Scientist: A lysine stands out on a strand of this site, next to a helical face of polar and greasy side chains. The target is the antibiotic biosynthesis monooxygenase from Epibacterium ulvae, and the binder is a nanobody.

The target sequence is: MVKEAAIISLFPVEEFFGELLTLIESMLDKTRTFEGCEQACLMRSDDPAEVVIFTLWSSAEAYQTYVDWRIESGGLLTVQGMIEQDIKIKSYQVVA

The starting nanobody is: QVQLVESGGGLVRTGGSLRLSCAASGSNVIMDLAKWYRQAPGLQREWIATIELDGSTRYASSVEGRFTGSRENEETVYLYLNNLEPEDTAVYYCEVFVLKYLQSYWGQGTQVTVSS

Predicted structure:
């Protein structure tokens, strides 16, 4: 099966950078248990501040099921209060 | 409030093609993620395609190579259904995630019927 990867970029308000990282780590604990999730990495860059999440999925279908669940769960609303730009989301087919 | 209107469904013979459209109405709507689903009688709703804001697309394995999604603009997306087979008969739904509201919206569905 062709694997799917997703990249999510968050642009934290400076004073909430640490809180955002803590929140995302707790959300990824659930993500890692989801059927088809093979990897979840939380990454950061400074100046300018950015939090990047990489996830790897066994299939595009597995990823889409997770995305729908995450949206319906309402957890994204808490993230919105800690960022200064809209979330960027992009997914990729894994070729190698 | 966001309203979605799917259109383009109908009756078509095996091997035929259709173009479905999903258009948003409401002030300042941006379809950040547009997704197509279908539901055949007696089956669970199936994800078939995603069209991202930048126009890039992803497909379920069941339709890849036959269906093509595209984005006209921030408010309208299409799904081109090619080489249709009777098992493609279903109600096709558009779901749109709007980042500004952190919420998804669903259309009413459009029927596609493929005759042998």
């Amino acid at each position: 099966m062709v694997k799917e990867a997703a990249i999510i970029s968050l642009f934290p308000v400076e004073e909430f950078f640490g809180e955002l990282l803590t929140l995302i780590e707790s959300m990824l604990d659930k993500t890692r248990t989801f059927e088809g999730c093979e990897q979840a990495c939380l990454m950061r860059s400074d100046d300018p501040a950015e939090v990047v999440i990489f996830t790897l999925w066994s299939s595009a279908e597995a990823y889409q099921t997770y995305v729908d669940w995450r949206i319906e769960s309402g957890g994204l609303l808490t993230v919105q209060g800690m960022i200064e730009q809209d979330i960027k989301i992009k997914s990729y087919q894994v070729v190698a | 409030q966001v309203q979605l209107v799917e259109s383009g469904g109908g009756l078509v013979r095996t091997g035929g093609s259709l173009r479905l459209s999903c258009a948003a109405s409401g002030s300042n709507v941006i379809m950040d993620l547009a997704k197509w689903y279908r539901q055949a009688p007696g089956l669970q709703r199936e994800w078939i395609a995603t069209i991202e804001l930048d126009g890039s697309t992803r497909y379920a394995s069941s339709v890849e190579g036959r269906f093509t999604g595209s984005r006209e603009n921030e408010e309208t997306v299409y799904l081109y259904l090619n080489n249709l087979e009777p098992e493609d008969t279903a109600v096709y739904y558009c779901e749109v995630f709007v980042l500004k509201y952190l919420q998804s919206y669903w259309g009413q569905g459009t029927q596609v019927t493929v005759s042998s």

How do they meet?

Colleague: Every structure and binding effect here is computed, with nothing measured. Numbering is sequential along each chain, without an antibody scheme. That lysine is target K90, met by E52, D54 and S56 of the binder's CDR2. On the helical side, binder K35, Y37 and T50 make polar contacts with target Q64 or D68, while CDR3 lies against target leucines and isoleucines. Each design is compared with the parent, the best one so far.

Scientist: What does T50Q/L102I do?

Colleague: Computed binding goes down. In the parent, T50 hydrogen-bonds to target Q64, and L102 rests against target L76, L77 and Q80. The variant cannot be placed reliably, and either swap could be responsible.

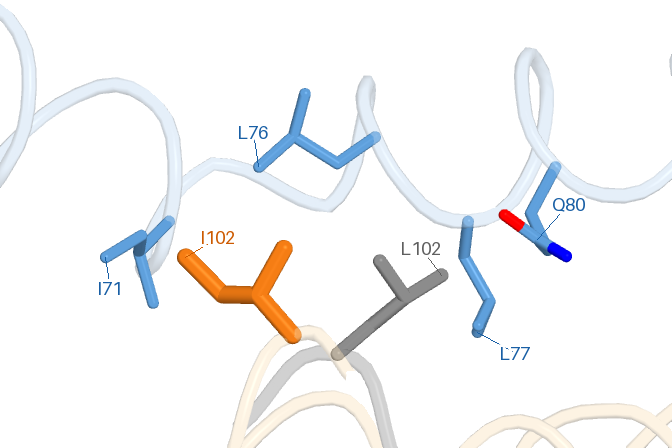
L102I is shown near target I71, L76, L77 and Q80, with the old side chain gray, the new one orange and target residues blue. In every panel, a dashed line is a polar contact in that particular model; the text follows the consensus of the predictions, so the two can differ.

Scientist: And Y59H/L102R?

Colleague: That also lowers computed binding, leaving the pose uncertain. Binder Y59 has no stable target contact to lose. Arginine at 102 may be a poor partner for the target's leucines, but this pair cannot isolate that effect.

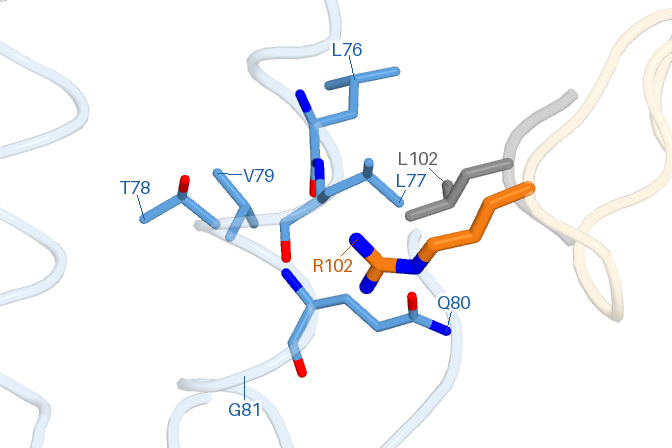
L102R is overlaid on the parent's pose beside target L76, L77 and Q80.

Scientist: What about D32N/K100E?

Colleague: Computed binding goes up, and this becomes the parent. Binder position 32 has no lasting contact before or after, and E100 loses the lysine's faint brush with target Q80. Elsewhere, binder K35 gains a hydrogen bond to the backbone of target Q64, and binder L99 now lies against target D86. The swapped residues' own contacts don't explain the gain, and neither can take sole credit.

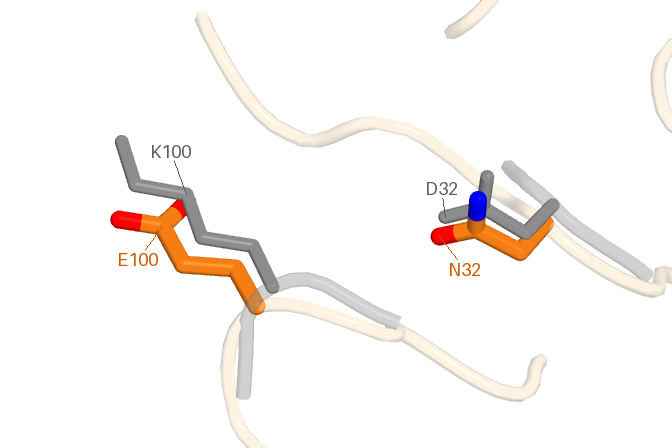
D32N/K100E is shown, with no target residue near enough to draw.

Scientist: How does T50K fare?

Colleague: Computed binding falls sharply, and no dependable pose emerges. A long, charged lysine probably fits badly where the compact threonine hydrogen-bonds to target Q64.

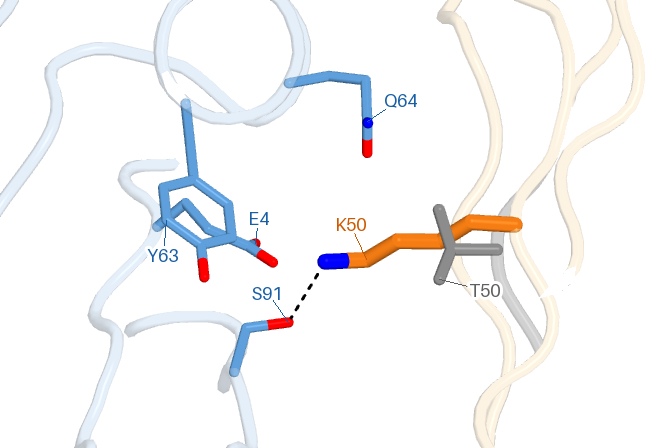
T50K is shown with target E4, Y63, Q64 and S91.

Scientist: What happens with E52D?

Colleague: There is a large drop in computed binding. The parent's E52 lies along target K90, forms a salt bridge with it, and hydrogen-bonds to both the backbone and side chain of target S91. The new contacts are uncertain, but aspartate keeps the charge while being one carbon shorter, which suggests that reach matters.

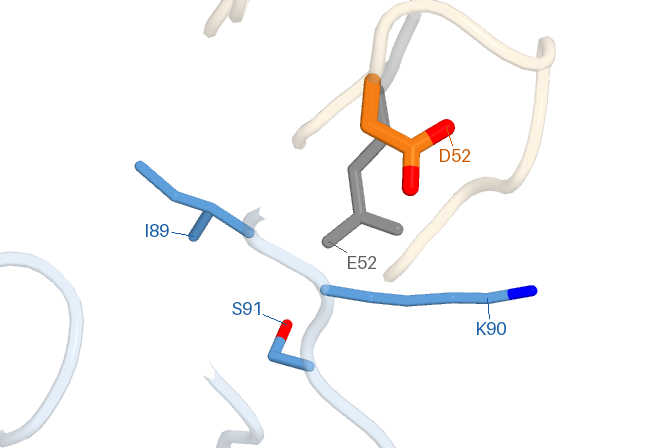
E52D appears beside target I89, K90 and S91.

Scientist: And R58K?

Colleague: Computed binding goes far down. In the parent, R58 forms a salt bridge with target E4 and leans on target Q93. The variant has no trustworthy pose. Lysine is still positive, so the missing ingredient may be arginine's broad, flat tip, which can pack and donate several hydrogen bonds at once.

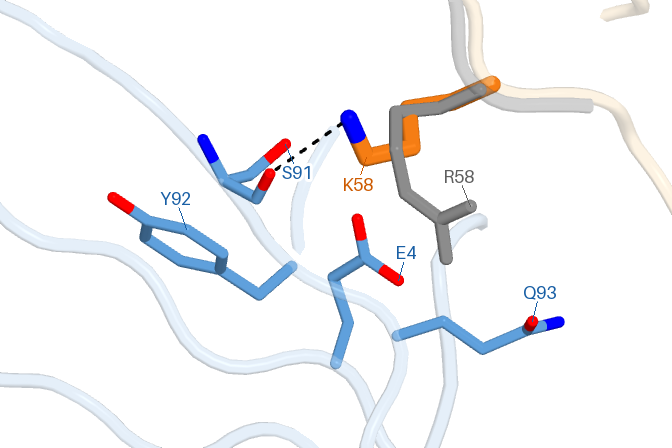
R58K is drawn with target E4, S91, Y92 and Q93.

Scientist: What does K35R give?

Colleague: Much lower computed binding. Binder K35 hydrogen-bonds to the side chain and backbone of target Q64 and pairs with the charge of target D68. Arginine's placement is unresolved, but its bulkier end plausibly cannot fit among those partners.

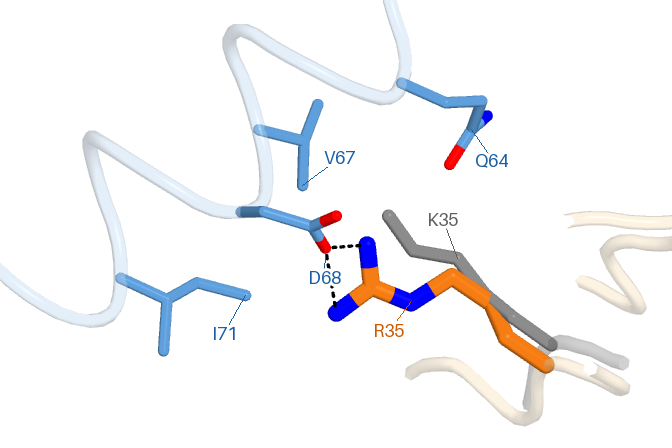
K35R is shown among target Q64, V67, D68 and I71.

Scientist: How about E52S?

Colleague: Computed binding drops steeply, with no clear docking position. Serine can hydrogen-bond, but it is probably too short to lie along target K90 and reach target S91 as glutamate does.

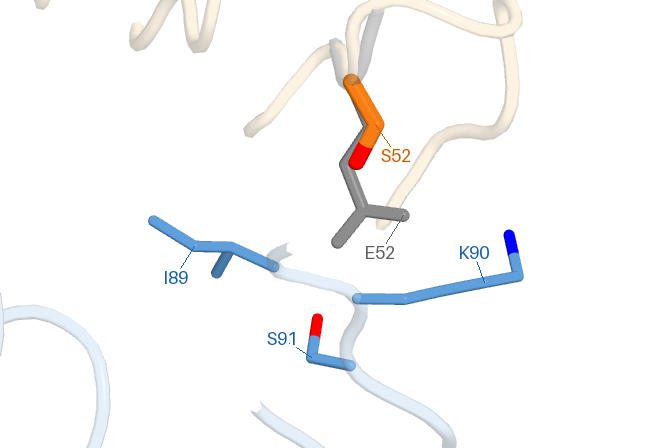
E52S is overlaid on the parent's pose near target I89, K90 and S91.

Scientist: And T50I?

Colleague: Computed binding goes down. Isoleucine keeps threonine's branching but lacks the hydroxyl for bonding to target Q64. Without a reliable pose this is inference, though a preference for a small polar residue fits the glutamine and lysine designs too.

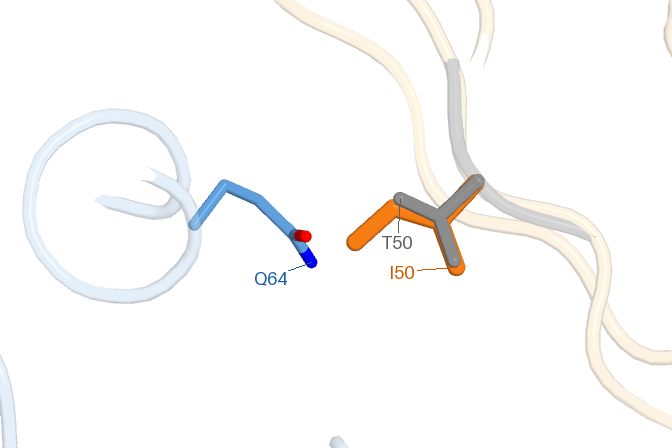
T50I is overlaid on the parent's pose next to target Q64.

Scientist: What comes of D54F?

Colleague: It takes computed binding down a long way, and the complex is poorly defined. Binder D54 forms a salt bridge with target K90. Phenylalanine cannot replace that pairing, and its bulk may add to the cost.

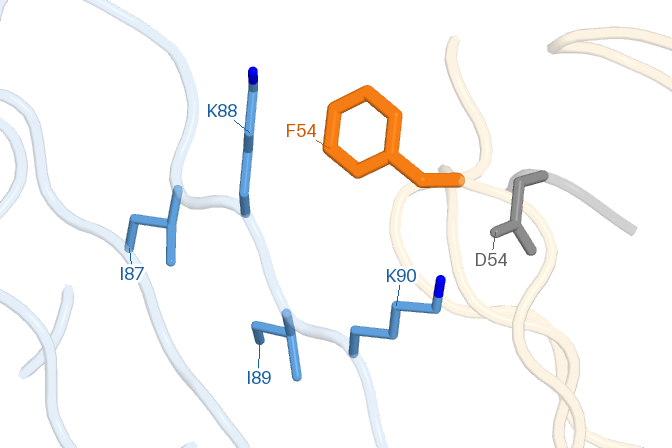
D54F is shown with target I87, K88, I89 and K90.

Scientist: What about T50E/E52A?

Colleague: Computed binding is far lower, and the new contacts cannot be read. One swap replaces the threonine that bonds to target Q64, and the other removes the side chain reaching target K90 and S91. Both may hurt, but their shares cannot be separated.

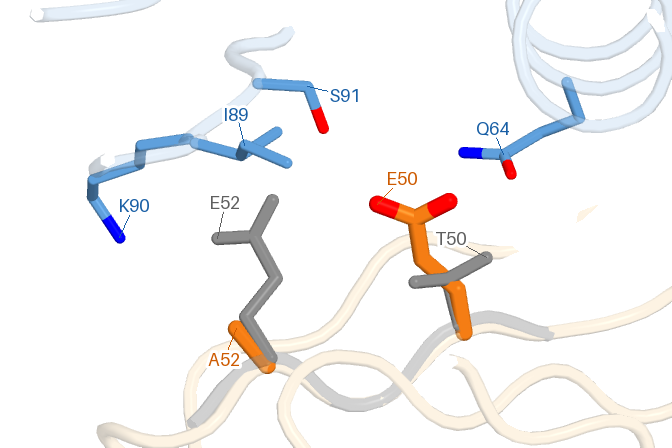
T50E/E52A is overlaid on the parent's pose with target Q64, I89, K90 and S91.

Scientist: And S56Q?

Colleague: Computed binding falls heavily. The parent's S56 hydrogen-bonds to target K90, while the variant has no settled pose. Glutamine can form such bonds too, so its extra length may be the trouble, perhaps crowding the residues around that lysine.

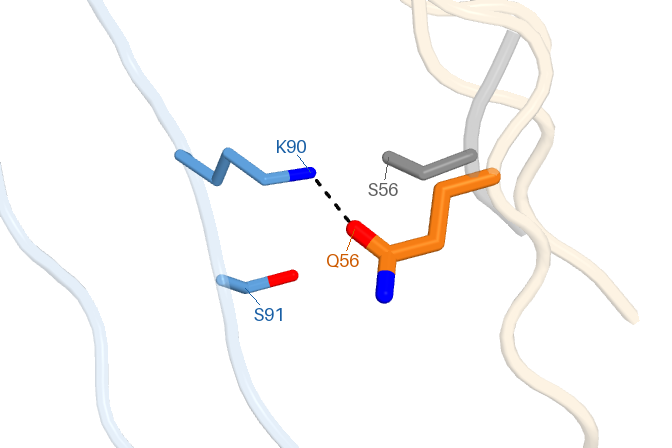
S56Q appears beside target K90 and S91.

Scientist: How does E52K do?

Colleague: Down goes computed binding, by a wide margin. A positive side chain replaces the glutamate paired with target K90. Repulsion and loss of the bonds to target S91 are both plausible causes, though the pose is too uncertain to tell.

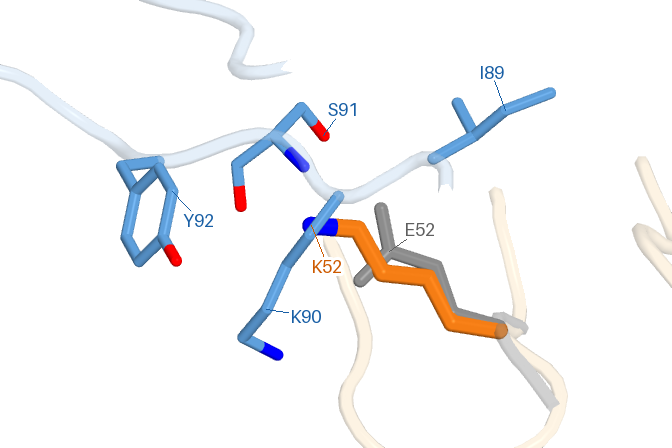
E52K is overlaid on the parent's pose near target I89, K90, S91 and Y92.

Scientist: And E52Q?

Colleague: Computed binding rises sharply, so the swap joins D32N/K100E in the parent. Binder Q52 still lies along target K90 and bonds to the backbone of target S91, but gives up the salt bridge and the bond to the serine's side chain. New packing appears between binder D54 and target K90, binder R58 and target E4, and binder F97 and target L76. Binder S56 loses its bond to target K90, and binder K35 its bond to the target Q64 backbone.

Position 52 therefore seems to need glutamate's length and a polar tip more than its charge. An amide can both donate and accept hydrogen bonds, and may be cheaper to bury against a strand.

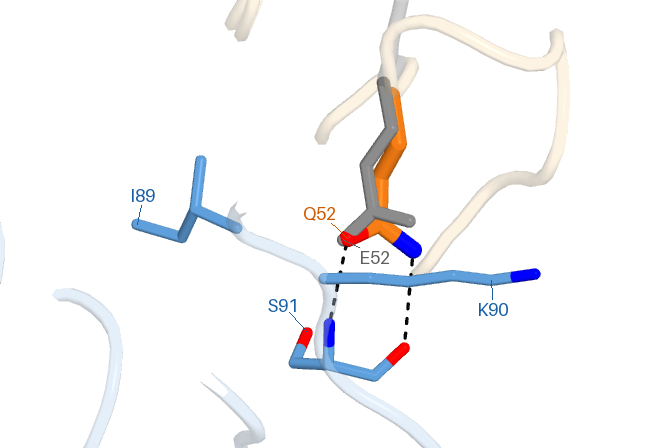
E52Q is drawn with target I89, K90 and S91.

Scientist: What does L33T do?

Colleague: Computed binding goes down a great deal. Binder L33 sits against target I89, which threonine only grazes. Packing is also lost between binder D54 and target K90, and between binder L102 and target L77. Binder K35 and F97 gain packing against target Q64 and I87 respectively, but that apparently cannot make up for the leucine's hydrophobic reach.

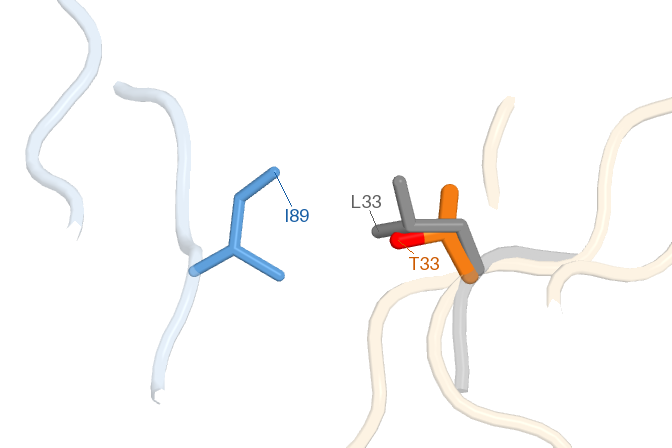
L33T is shown beside target I89.

Scientist: What about Q52M?

Colleague: A steep fall in computed binding follows. Methionine still rests on target K90, but the hydrogen bond to the target S91 backbone disappears, as does binder D54's packing against that lysine. Since methionine is about glutamine's size, this points to the polar tip as important.

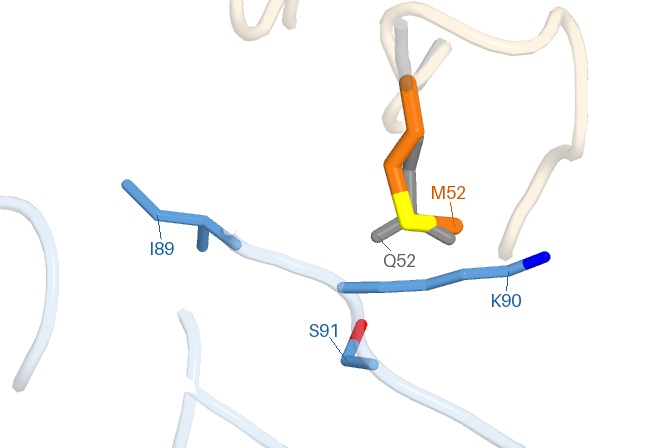
Q52M appears with target I89, K90 and S91.

Scientist: And F97I?

Colleague: Computed binding goes up, and the swap is kept. Binder I97 holds on to target I71 but lacks the ring's contact with target L76. Binder K35 regains its bond to the backbone of target Q64 and packs against that residue, and the backbone of binder E100 bonds to target Q80. Binder D54 and L99 stop packing against target K90 and D86 respectively. The smaller side chain may let the nanobody settle better against the helices.

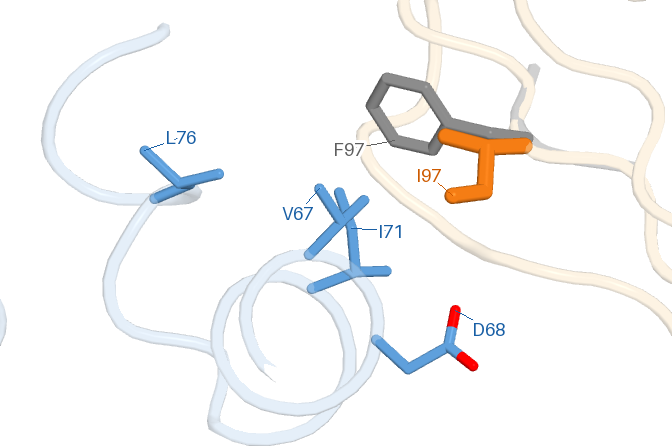
F97I is shown with target V67, D68, I71 and L76.

Scientist: Which design is best overall?

Colleague: The one carrying D32N/E52Q/F97I/K100E, whose computed binding is far above the start's and whose interface is confidently predicted.

Its sequence is: QVQLVESGGGLVRTGGSLRLSCAASGSNVIMNLAKWYRQAPGLQREWIATIQLDGSTRYASSVEGRFTGSRENEETVYLYLNNLEPEDTAVYYCEVIVLEYLQSYWGQGTQVTVSS

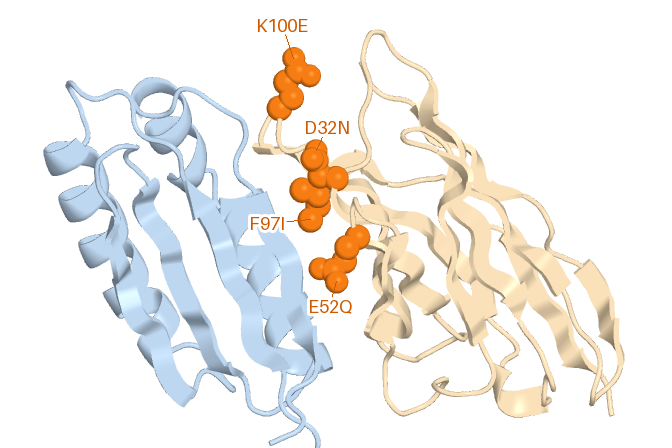
The whole final complex shows the target in pale blue, the binder in pale orange and the side chains changed from the start as orange spheres.

Scientist: So what does this target want from a binder?

Colleague: Along the strands, the predictions favor glutamine at binder position 52, lying on target K90 and bonding to the target S91 backbone, while binder D54 supplies the negative charge. They also favor arginine at binder position 58 for target E4, and leucine at 33 for target I89.

On the helices, they favor binder K35 for target Q64 and D68, the small polar binder T50 for target Q64, and isoleucine over phenylalanine at binder position 97 for target I71. Binder L102 covers target L76, L77 and Q80, though it is only changed in paired swaps. Binder Y37, W47 and L99 add modelled contacts but are untested, and D32N/K100E is favored only as a pair.

The swaps to avoid, going by predicted binding, put a short, positive or nonpolar residue at binder position 52, larger residues at 50, 54 or 56, or threonine at 33. Even exchanging lysine and arginine at 35 or 58 is strongly disfavored, which suggests that matching this target's charges helps only when length and shape fit too.